# Reading an antibody interface with Gp37

The target is Gp37 from Nocardioides: MTTANRTGLTHPDESPWMTLQQAAVYIATSVKTVRRLIAAGDLPAFVCGKRGLRVRRADLDELMRPV

The starting antibody Fv, with heavy (H:) and light (L:) chains each numbered sequentially: VH: QVQLVQSGAEVKKPGSSVKVSCKASGGTSKYYAIGWVRQAPGQGLEWVGSVVVNYGITNYARKFQGRVTITADKSSNIAYMELTSLRFEDTAVYYCARGVPVRKIYSDYPILAQVHVWGQGTTVTVSS VL: QSALTQPPSASGSPGQSVTISCTGTYNDTEDFKFVSWYQQHAGKVPKLMIFEDDQRSSGVPDRFSGSKSGNTASLTVSGLQAEDEADYYCSSMSFSERILVFGGGTKLTVL

Folding the sequences together gives this model.
């Protein structure tokens, strides 16, 4: 039974928010590259309390859209 | 590579104003902010304020509120810092610096976490 | 207004390790976020060394390391070299003030 979250809480795999590590896995790259994308202004970053930076899945999907 | 080039040194009288420019060149960025940092002779770094260039959103350190105006012209890639009612204590090197702002999750209010590209500095001397 | 407290000076001999502290006002909701460290050689522009508490900027040697615990952040310089002689500033993001805040700086002398 999957029960990592209470009602109303997003399961980590379903969250629209990703840690930089999760983002790196999601777009098949390194955390260093994710940080480079943020520093370049190509990927918006958000603060989540004291736990560091997050990125939105939608912004990653936009980066990965075919040209 | 992004480079920041600032306007030249200024000598001003007390009570006057100064406007320092900061032109970004090289690389392109979709989302960035320009911060302003000053350093009085023999002193440490002091944050003045910033503008998030894409949205024109400004943040000023409380010490400068009411005397500083920071602007950006996205079409020319030039940011400006204007400081009014100059005092002798405003004598400093004024740096512009580029960073990428962050915001709290679900917040639309972006703030700079750090800066990584620095202009060469502009010396402003306030003397009678 | 929020202040970051650094020792005014630090020193070490070549090959030693030196740690510089940066202590903030505790506010676990809005302040002392994402500590950065800047190096400034005399007469030069500052250079970002560490960001987000412990991440090294590109091109920064791994003998520079950052850490943060509670309301205190630390910059450690191991294997001290003469070129490390400079002023070091910490900074943090303040959401309550909507700005960056700098520490007073630490002059590192290599003996």
């Amino acid at each position: 039974m999957t029960t990592a979250n209470r009602t109303g809480l997003t399961h980590p795999d379903e969250s629209p928010w990703m840690t930089l590590q999760q983002a790196a896995v999601y777009i098949a790259t390194s955390v260093k590259t994710v940080r480079r994308l943020i520093a370049a202004g190509d990927l918006p970053a958000f603060v989540c309390g004291k736990r560091g930076l997050r990125v939105r899945r939608a912004d990653l999907d936009e980066l990965m859209r075919p040209v | 590579q992004v480079q920041l080039v600032q306007s030249g040194a200024e000598v001003k009288k007390p009570g006057s104003s100064v406007k320092v420019s900061c032109k970004a060149s090289g690389g392109t960025s979709k989302y960035y902010a320009i911060g302003w940092v000053r350093q009085a002779p023999g002193q440490g770094l002091e944050w003045v304020g910033s503008v998030v260039v894409n949205y024109g959103i400004t943040n000023y350190a409380r010490k400068f509120q009411g005397r500083v105006t920071i602007t950006a012209d996205k079409s020319s890639n030039i940011a400006y810092m204007e400081l009014t009612s100059l005092r002798f204590e405003d004598t400093a090197v004024y740096y512009c610096a580029r960073g990428v702002p962050v915001r709290k999750i679900y917040s639309d209010y972006p703030i700079l976490a750090q800066v990584h590209v620095w202009g060469q500095g502009t010396t402003v001397t306030v003397s009678s | 207004q929020s202040a970051l407290t650094q020792p005014p000076s630090a020193s070490g001999s070549p090959g030693q390790s030196v740690t510089i502290s940066c202590t903030g006002t505790y506010n676990d909701t809005e302040d002392f976020k994402f500590v950065s460290w800047y190096q400034q050689h005399a007469g030069k522009v500052p250079k970002l060394m560490i960001f987000e508490d412990d991440q090294r900027s590109s091109g920064v040697p791994d003998r520079f390391s950052g850490s943060k615990s509670g309301n205190t952040a630390s910059l450690t310089v191991s294997g001290l070299q003469a070129e490390d002689e400079a002023d070091y500033y910490c900074s943090s993001m303040s959401f309550s003030e909507r700005i960056l805040v700098f520490g007073g700086g630490t002059k590192l002398t290599v003996l």

All structures and outcomes here are computed rather than measured, with each change judged by how its predicted interface scores.

## 1. H:R98F, H:K104Y and L:D28Y

We begin with H:R98F, H:K104Y and L:D28Y, and the predicted effect is negative. In the starting antibody, H:Arg98 grazes the target's Ala39 and Ala40, H:Lys104 grazes Phe46 and Val47, and L:Asp28 has no consistent contact. With these charged residues turned aromatic, the complex cannot be placed reliably, so contacts offer no explanation. The start remains our parent sequence, the best so far.

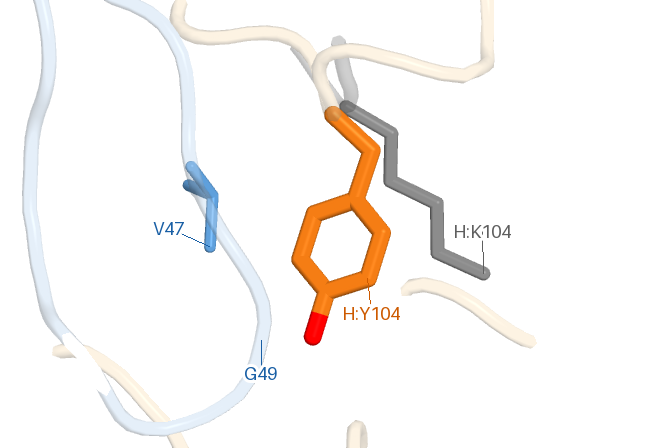
H:K104Y with target Val47 and Gly49, showing the old side chain in gray, the new one in orange and target residues in blue. The close-ups each come from a single predicted structure, whose polar contacts are dashed; the text counts only contacts that most of the models share.

## 2. H:V100I, H:Y106D and L:K33E

Together, H:V100I, H:Y106D and L:K33E are predicted to be neutral. H:Val100 lies against the target's Ala39 and Gly41, whereas the longer isoleucine meets Ile38 and Ala39. H:Asp106 gives up the tyrosine's faint contact with Trp17, and L:Glu33 loses the lysine's hydrogen bond to the Gly49 backbone. Meanwhile, H:Val102 gains Phe46 and Leu53. Gains and losses may cancel, and we keep the parent sequence.

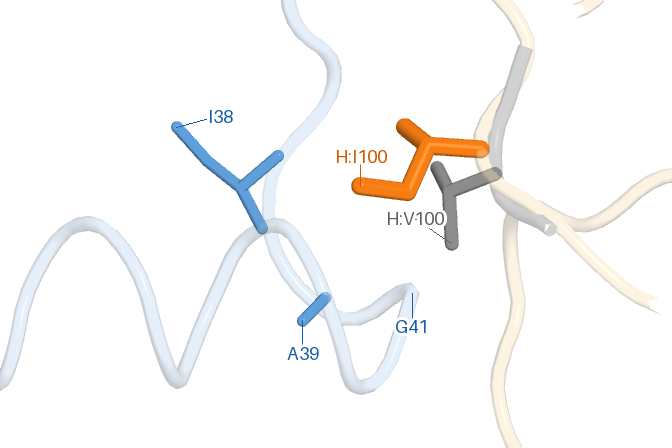
H:V100I with target Ile38, Ala39 and Gly41.

## 3. L:T29D

L:T29D leaves the score essentially level. The threonine has no lasting target contact, while the aspartate rests against Lys50, and L:Lys33 settles against Gly49 and Lys50. An acid beside a lysine looks attractive, but no salt bridge appears, and the substitution is not adopted here.

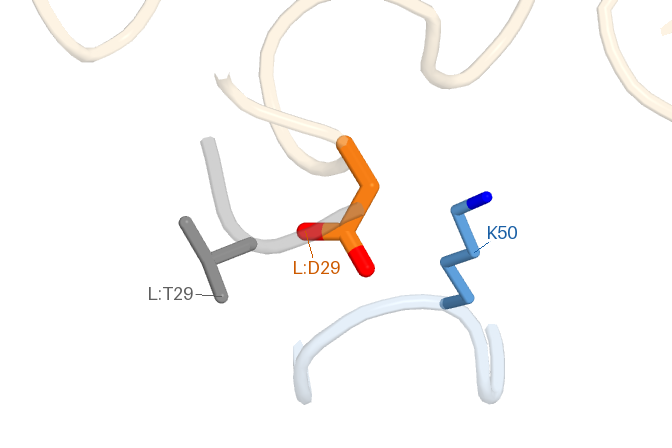
L:T29D with target Lys50, the old binder laid onto the new pose.

## 4. H:Y106H

Next comes H:Y106H, which is expected neither to help nor to hurt. Both rings only brush the target's Trp17, so there is probably little to lose by exchanging them. H:Val102 picks up Leu53 without an evident benefit, and the parent sequence stands.

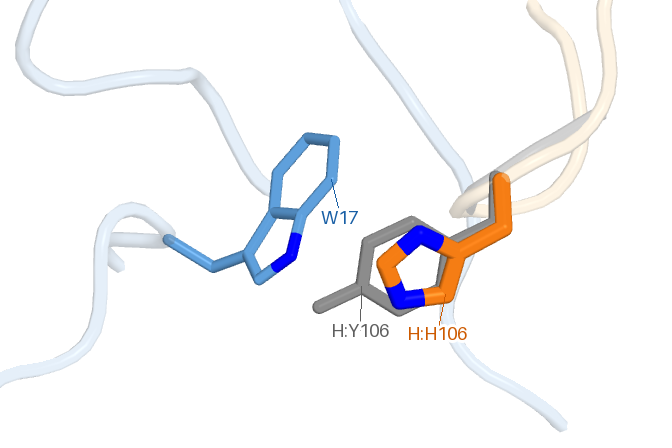
H:Y106H with target Trp17.

## 5. H:S29G

With H:S29G, the modelled interface improves greatly. The serine, in the first heavy-chain loop, hydrogen-bonds to the backbone of the target's Ala40. Glycine gives that up and merely skims Ala40, Gly41 and Asp42.

Why would losing a hydrogen bond help? Look at the other residues. Although H:Val100 loses Gly41, H:Tyr31 gains Asp42, and H:Val102 gains Phe46 and Leu53. Glycine takes little room and allows unusual backbone angles, so it may let the loop seat better against the target. This design becomes the parent sequence.

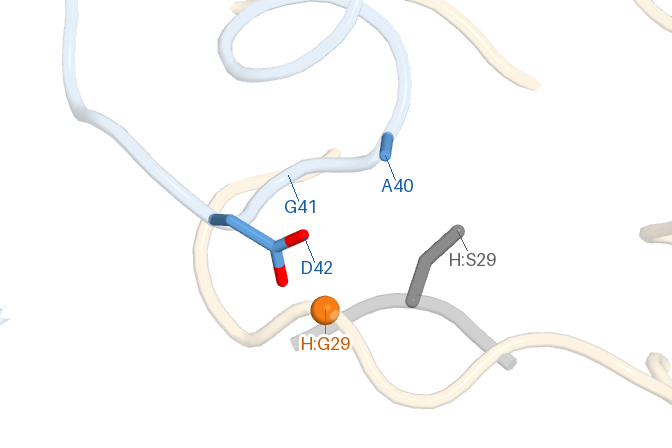
H:S29G with target Ala40, Gly41 and Asp42.

## 6. H:V102L, H:R103M and H:I105V

The design carrying H:V102L, H:R103M and H:I105V is inferior by the score. All lie in the third heavy-chain loop, which runs along the target from Ala45 to Cys48. Leucine at H:102 loses Phe46, and the shorter valine at H:105 loses Arg54. Methionine at H:103 removes a positive charge near Arg56 and adds a backbone hydrogen bond with Ala45.

Farther away, H:Arg98 gains a bond to the Ala39 backbone, but L:Phe51 loses its packing with Arg35 and L:Gln55 its hydrogen bond there. The losses may outweigh the gains, though we cannot blame any single substitution. None is kept.

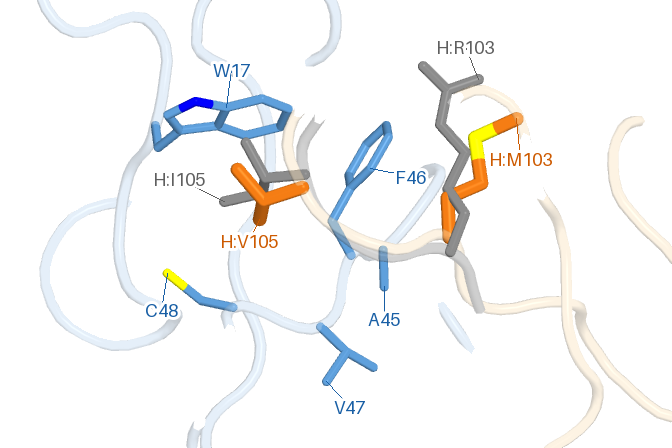
H:I105V and H:R103M with target Trp17 and Ala45 through Cys48, the old binder laid onto the new pose.

## 7. H:K30I, H:Y106T and L:E52D

Combining H:K30I, H:Y106T and L:E52D has no clear predicted effect. H:Lys30 bonds to the target's Gly41 backbone to backbone, which isoleucine does too. Threonine at H:106 drops a marginal contact with Trp17. The shorter L:Asp52 loses Leu53 but preserves the salt bridge with Arg35. The polar anchors survive, which may explain the tie, and the parent sequence is unchanged.

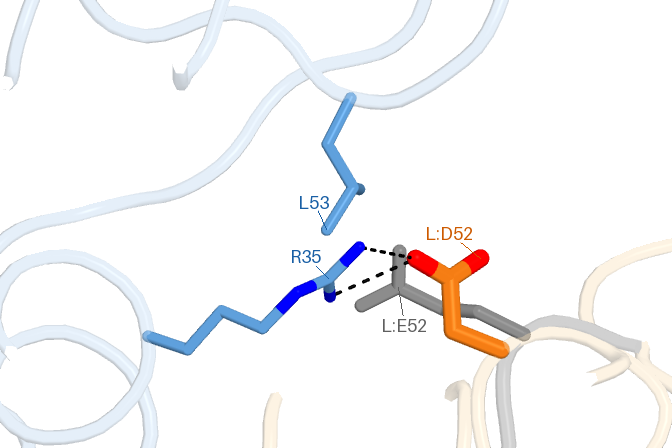
L:E52D with target Arg35 and Leu53.

## 8. H:Y31R

H:Y31R is predicted to be strongly deleterious. The tyrosine lies across the target loop from Gly41 to Pro44 and shares a backbone hydrogen bond with Gly41. Arginine still hydrogen-bonds to Gly41 and touches Pro44, but loses Asp42 and Leu43.

The damage spreads: H:Lys30 loses its bond with Gly41, H:Arg98 its bond with Ala40, and H:Val102 its contact with Phe46. A broad, rigid ring seems to support this region in a way that a flexible, charged chain cannot. We keep the tyrosine.

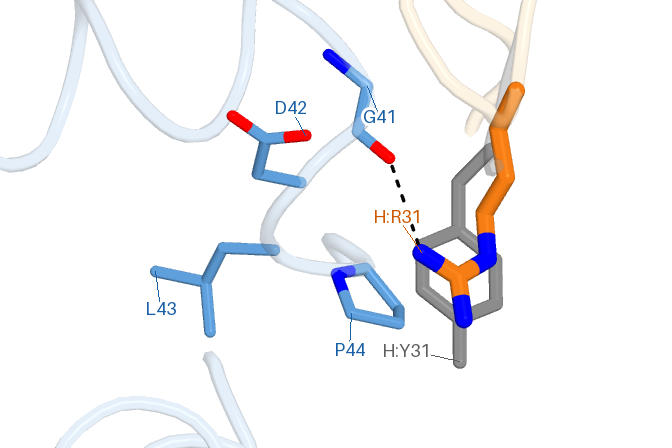
H:Y31R with target Gly41, Asp42, Leu43 and Pro44.

## 9. H:R103Q

Now take H:R103Q, whose predicted effect is positive. The arginine leans on the target's Phe46 and pairs with the Val47 backbone, but it also brings a positive charge close to Arg56. Neutral glutamine keeps those contacts and adds a backbone bond with Ala45, plausibly because relieving the repulsion lets the strands pair more closely.

Methionine makes the same contacts in design 6, where the accompanying substitutions may mask a benefit. H:R103Q joins the parent sequence.

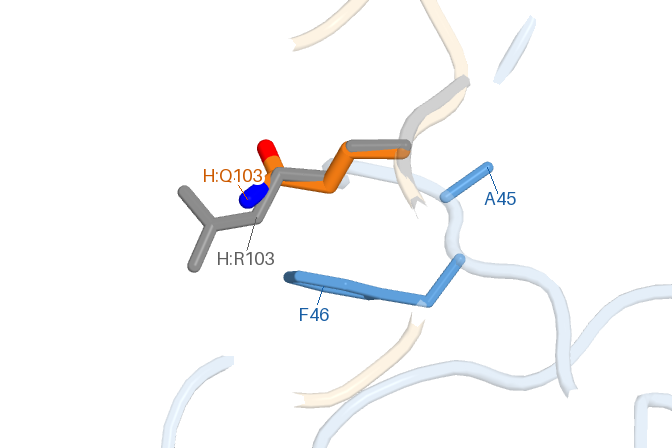
H:R103Q with target Ala45 and Phe46.

## 10. H:V102I, H:Q114W and L:T29D

With H:V102I, H:Q114W and L:T29D, the design is superior by the score. Isoleucine meets the same target residues as valine, namely Ala45, Phe46, Val47 and Leu53, and may fill that hydrophobic patch more completely. H:Trp114 just reaches Leu53, where glutamine makes no regular contact, and L:Asp29 now lies against Gly49 and Lys50.

L:T29D alone is neutral in design 3, which hints at the heavy chain, but neither heavy-chain substitution is isolated. All three go into the parent sequence.

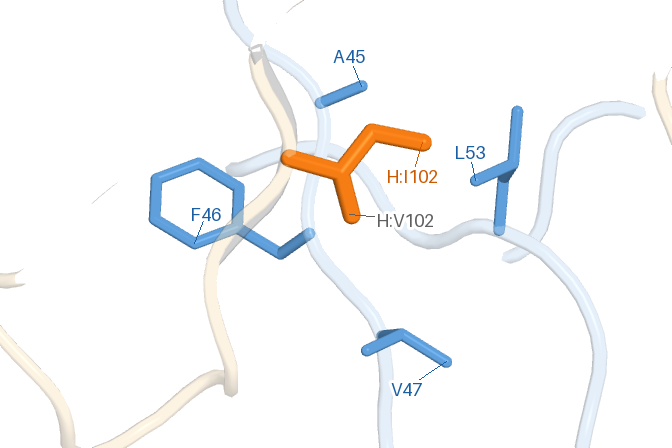
H:V102I with target Ala45, Phe46, Val47 and Leu53.

## 11. L:D29V

For L:D29V, the modelled interface holds steady. Valine gives up the aspartate's contacts with the target's Gly49 and Lys50, while H:Tyr106 gains packing and a hydrogen bond with Trp17. Either these changes balance or the aspartate contributes little. The parent sequence retains it.

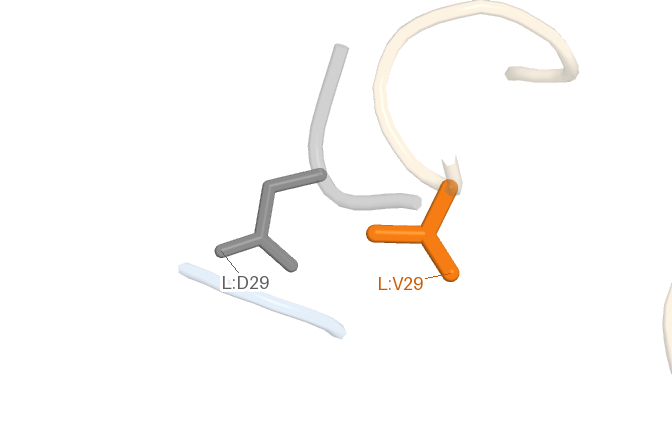
L:D29V, with the old binder laid onto the new pose and no target residue near enough to draw.

## 12. H:V115I, L:K33Q and L:F34L

The set H:V115I, L:K33Q and L:F34L is predicted to be neutral. Neither residue at H:115 engages the target consistently. L:Gln33 trades the hydrogen bond to Gly49 for glancing contacts, and L:Leu34 keeps Leu53 but loses Val47. In addition, H:Ile102 loses Leu53 and H:His116 loses Ala39. The contacts do not explain why these losses cost so little, and we carry nothing forward.

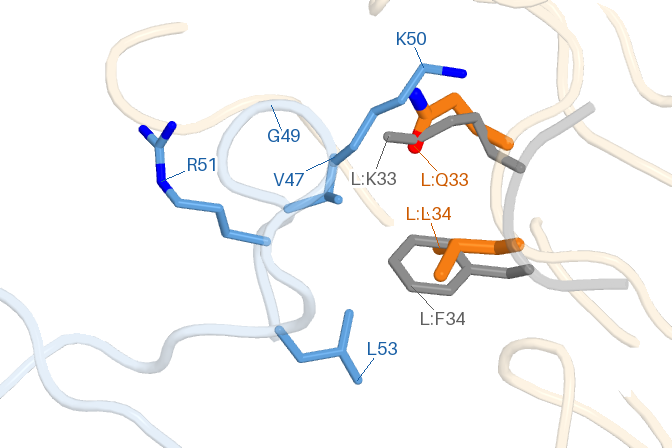
L:F34L and L:K33Q with target Val47, Gly49, Lys50, Arg51 and Leu53.

## 13. H:Y31S, H:I102A and H:Y106H

When H:Y31S, H:I102A and H:Y106H come together, the modelled interface deteriorates. Serine keeps the backbone bond with the target's Gly41 but, like arginine earlier, loses Asp42 and Leu43. Alanine at H:102 reaches only Ala45, abandoning Phe46, Val47 and Leu53. Histidine at H:106 exchanges contact with Met1 for a light touch on Trp17.

Since H:Y106H is neutral on an earlier parent sequence, lost packing at H:31 and H:102 is the likelier cause, though we cannot separate them. The design is set aside.

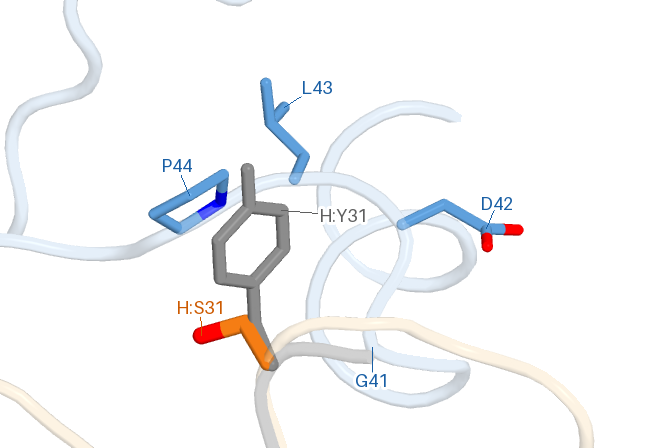
H:Y31S with target Gly41, Asp42, Leu43 and Pro44.

## 14. L:E52W

L:E52W is expected to hurt. Glutamate forms a salt bridge with the target's Arg35 and touches Leu53. Tryptophan spreads over Leu20, Arg35, Ile38 and Leu53, and several binder residues gain contact with Ala39. Yet the salt bridge is gone, and H:Tyr31 loses its packing against Gly41, Asp42 and Leu43.

Recall that aspartate keeps the bridge and is tolerated in design 7. Charge seems to matter more than coverage here, and the bulky ring may also shift the binder. The glutamate stays.

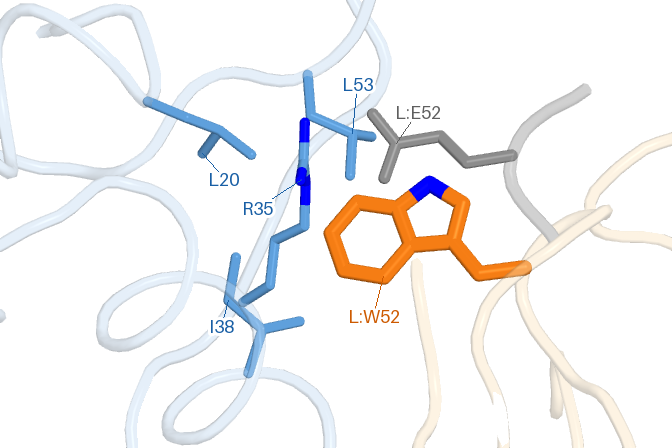
L:E52W with target Leu20, Arg35, Ile38 and Leu53.

## 15. H:V100F, H:I102V and H:I105L

The predicted effect of H:V100F, H:I102V and H:I105L is negative. Phenylalanine at H:100 adds the target's Ala45 to its contact with Ile38, and valine at H:102 keeps the isoleucine's partners. Leucine at H:105 loses Met1 but retains Trp17, Phe46, Val47 and Cys48, while H:Tyr106 gains Trp17.

So little changes that the contacts give no clear explanation, although a poorer fit of side-chain shapes is possible. We stay with the parent sequence.

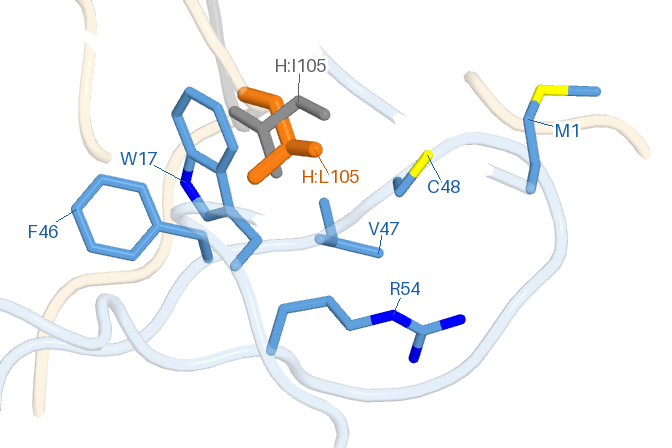
H:I105L with target Met1, Trp17, Phe46, Val47, Cys48 and Arg54.

## 16. L:D29E

L:D29E comes out about even by the score. The longer acid keeps contact with the target's Gly49 but loses Lys50. As with threonine and valine, the side chain at this position appears to matter little, and the parent sequence is unchanged.

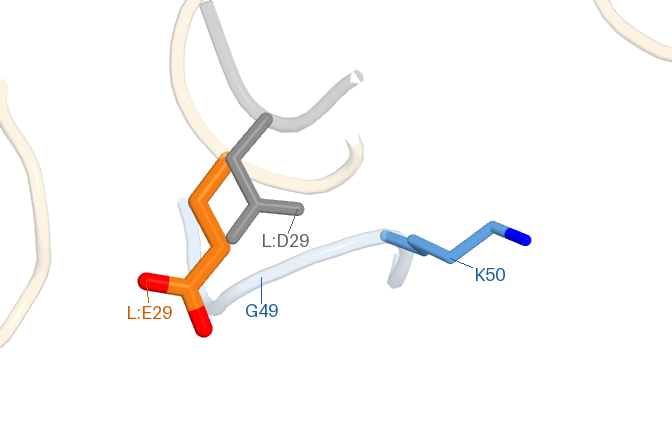
L:D29E with target Gly49 and Lys50.

## What the predictions favor against Gp37

The best overall is design 10, which carries H:S29G, H:V102I, H:R103Q, H:Q114W and L:T29D. Its interface is confidently modelled and far superior to the start by the score.

Here is its sequence: VH: QVQLVQSGAEVKKPGSSVKVSCKASGGTGKYYAIGWVRQAPGQGLEWVGSVVVNYGITNYARKFQGRVTITADKSSNIAYMELTSLRFEDTAVYYCARGVPIQKIYSDYPILAWVHVWGQGTTVTVSS VL: QSALTQPPSASGSPGQSVTISCTGTYNDDEDFKFVSWYQQHAGKVPKLMIFEDDQRSSGVPDRFSGSKSGNTASLTVSGLQAEDEADYYCSSMSFSERILVFGGGTKLTVL

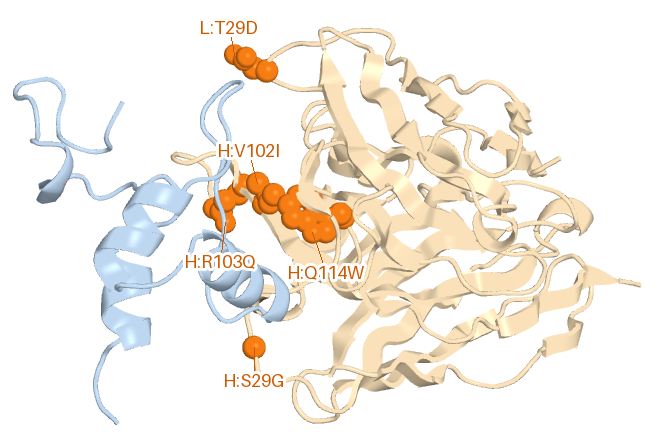
The whole final complex, with the target pale blue, the binder pale orange and side chains that differ from the start as orange spheres.

At the center, the predictions favor backbone pairing: H:Gln103 with the target's Ala45 and Val47, and H:Ile105 with Val47. They prefer neutral glutamine to arginine at H:103, near Arg56. On either side, they favor isoleucines, with H:102 covering Ala45 through Val47 and Leu53, and H:105 reaching Met1, Trp17 and Cys48. Designs that shrink or reshape these side chains fare worse, although always with other substitutions present.

At the target loop from Gly41 to Pro44, they favor glycine at H:29 and the tyrosine ring at H:31, with the backbones of H:30 and H:31 bonded to Gly41. H:Arg98 and H:His116 add bonds to the Ala40 and Ala39 backbones. At Arg35, they favor an acid at L:52, supported by L:Phe51 and L:Gln55. Positions H:106, L:29 and L:33 appear tolerant.

What the predictions warn against is replacing the H:31 ring with arginine, putting positive charge near Arg56, and trading the Arg35 salt bridge for aromatic bulk.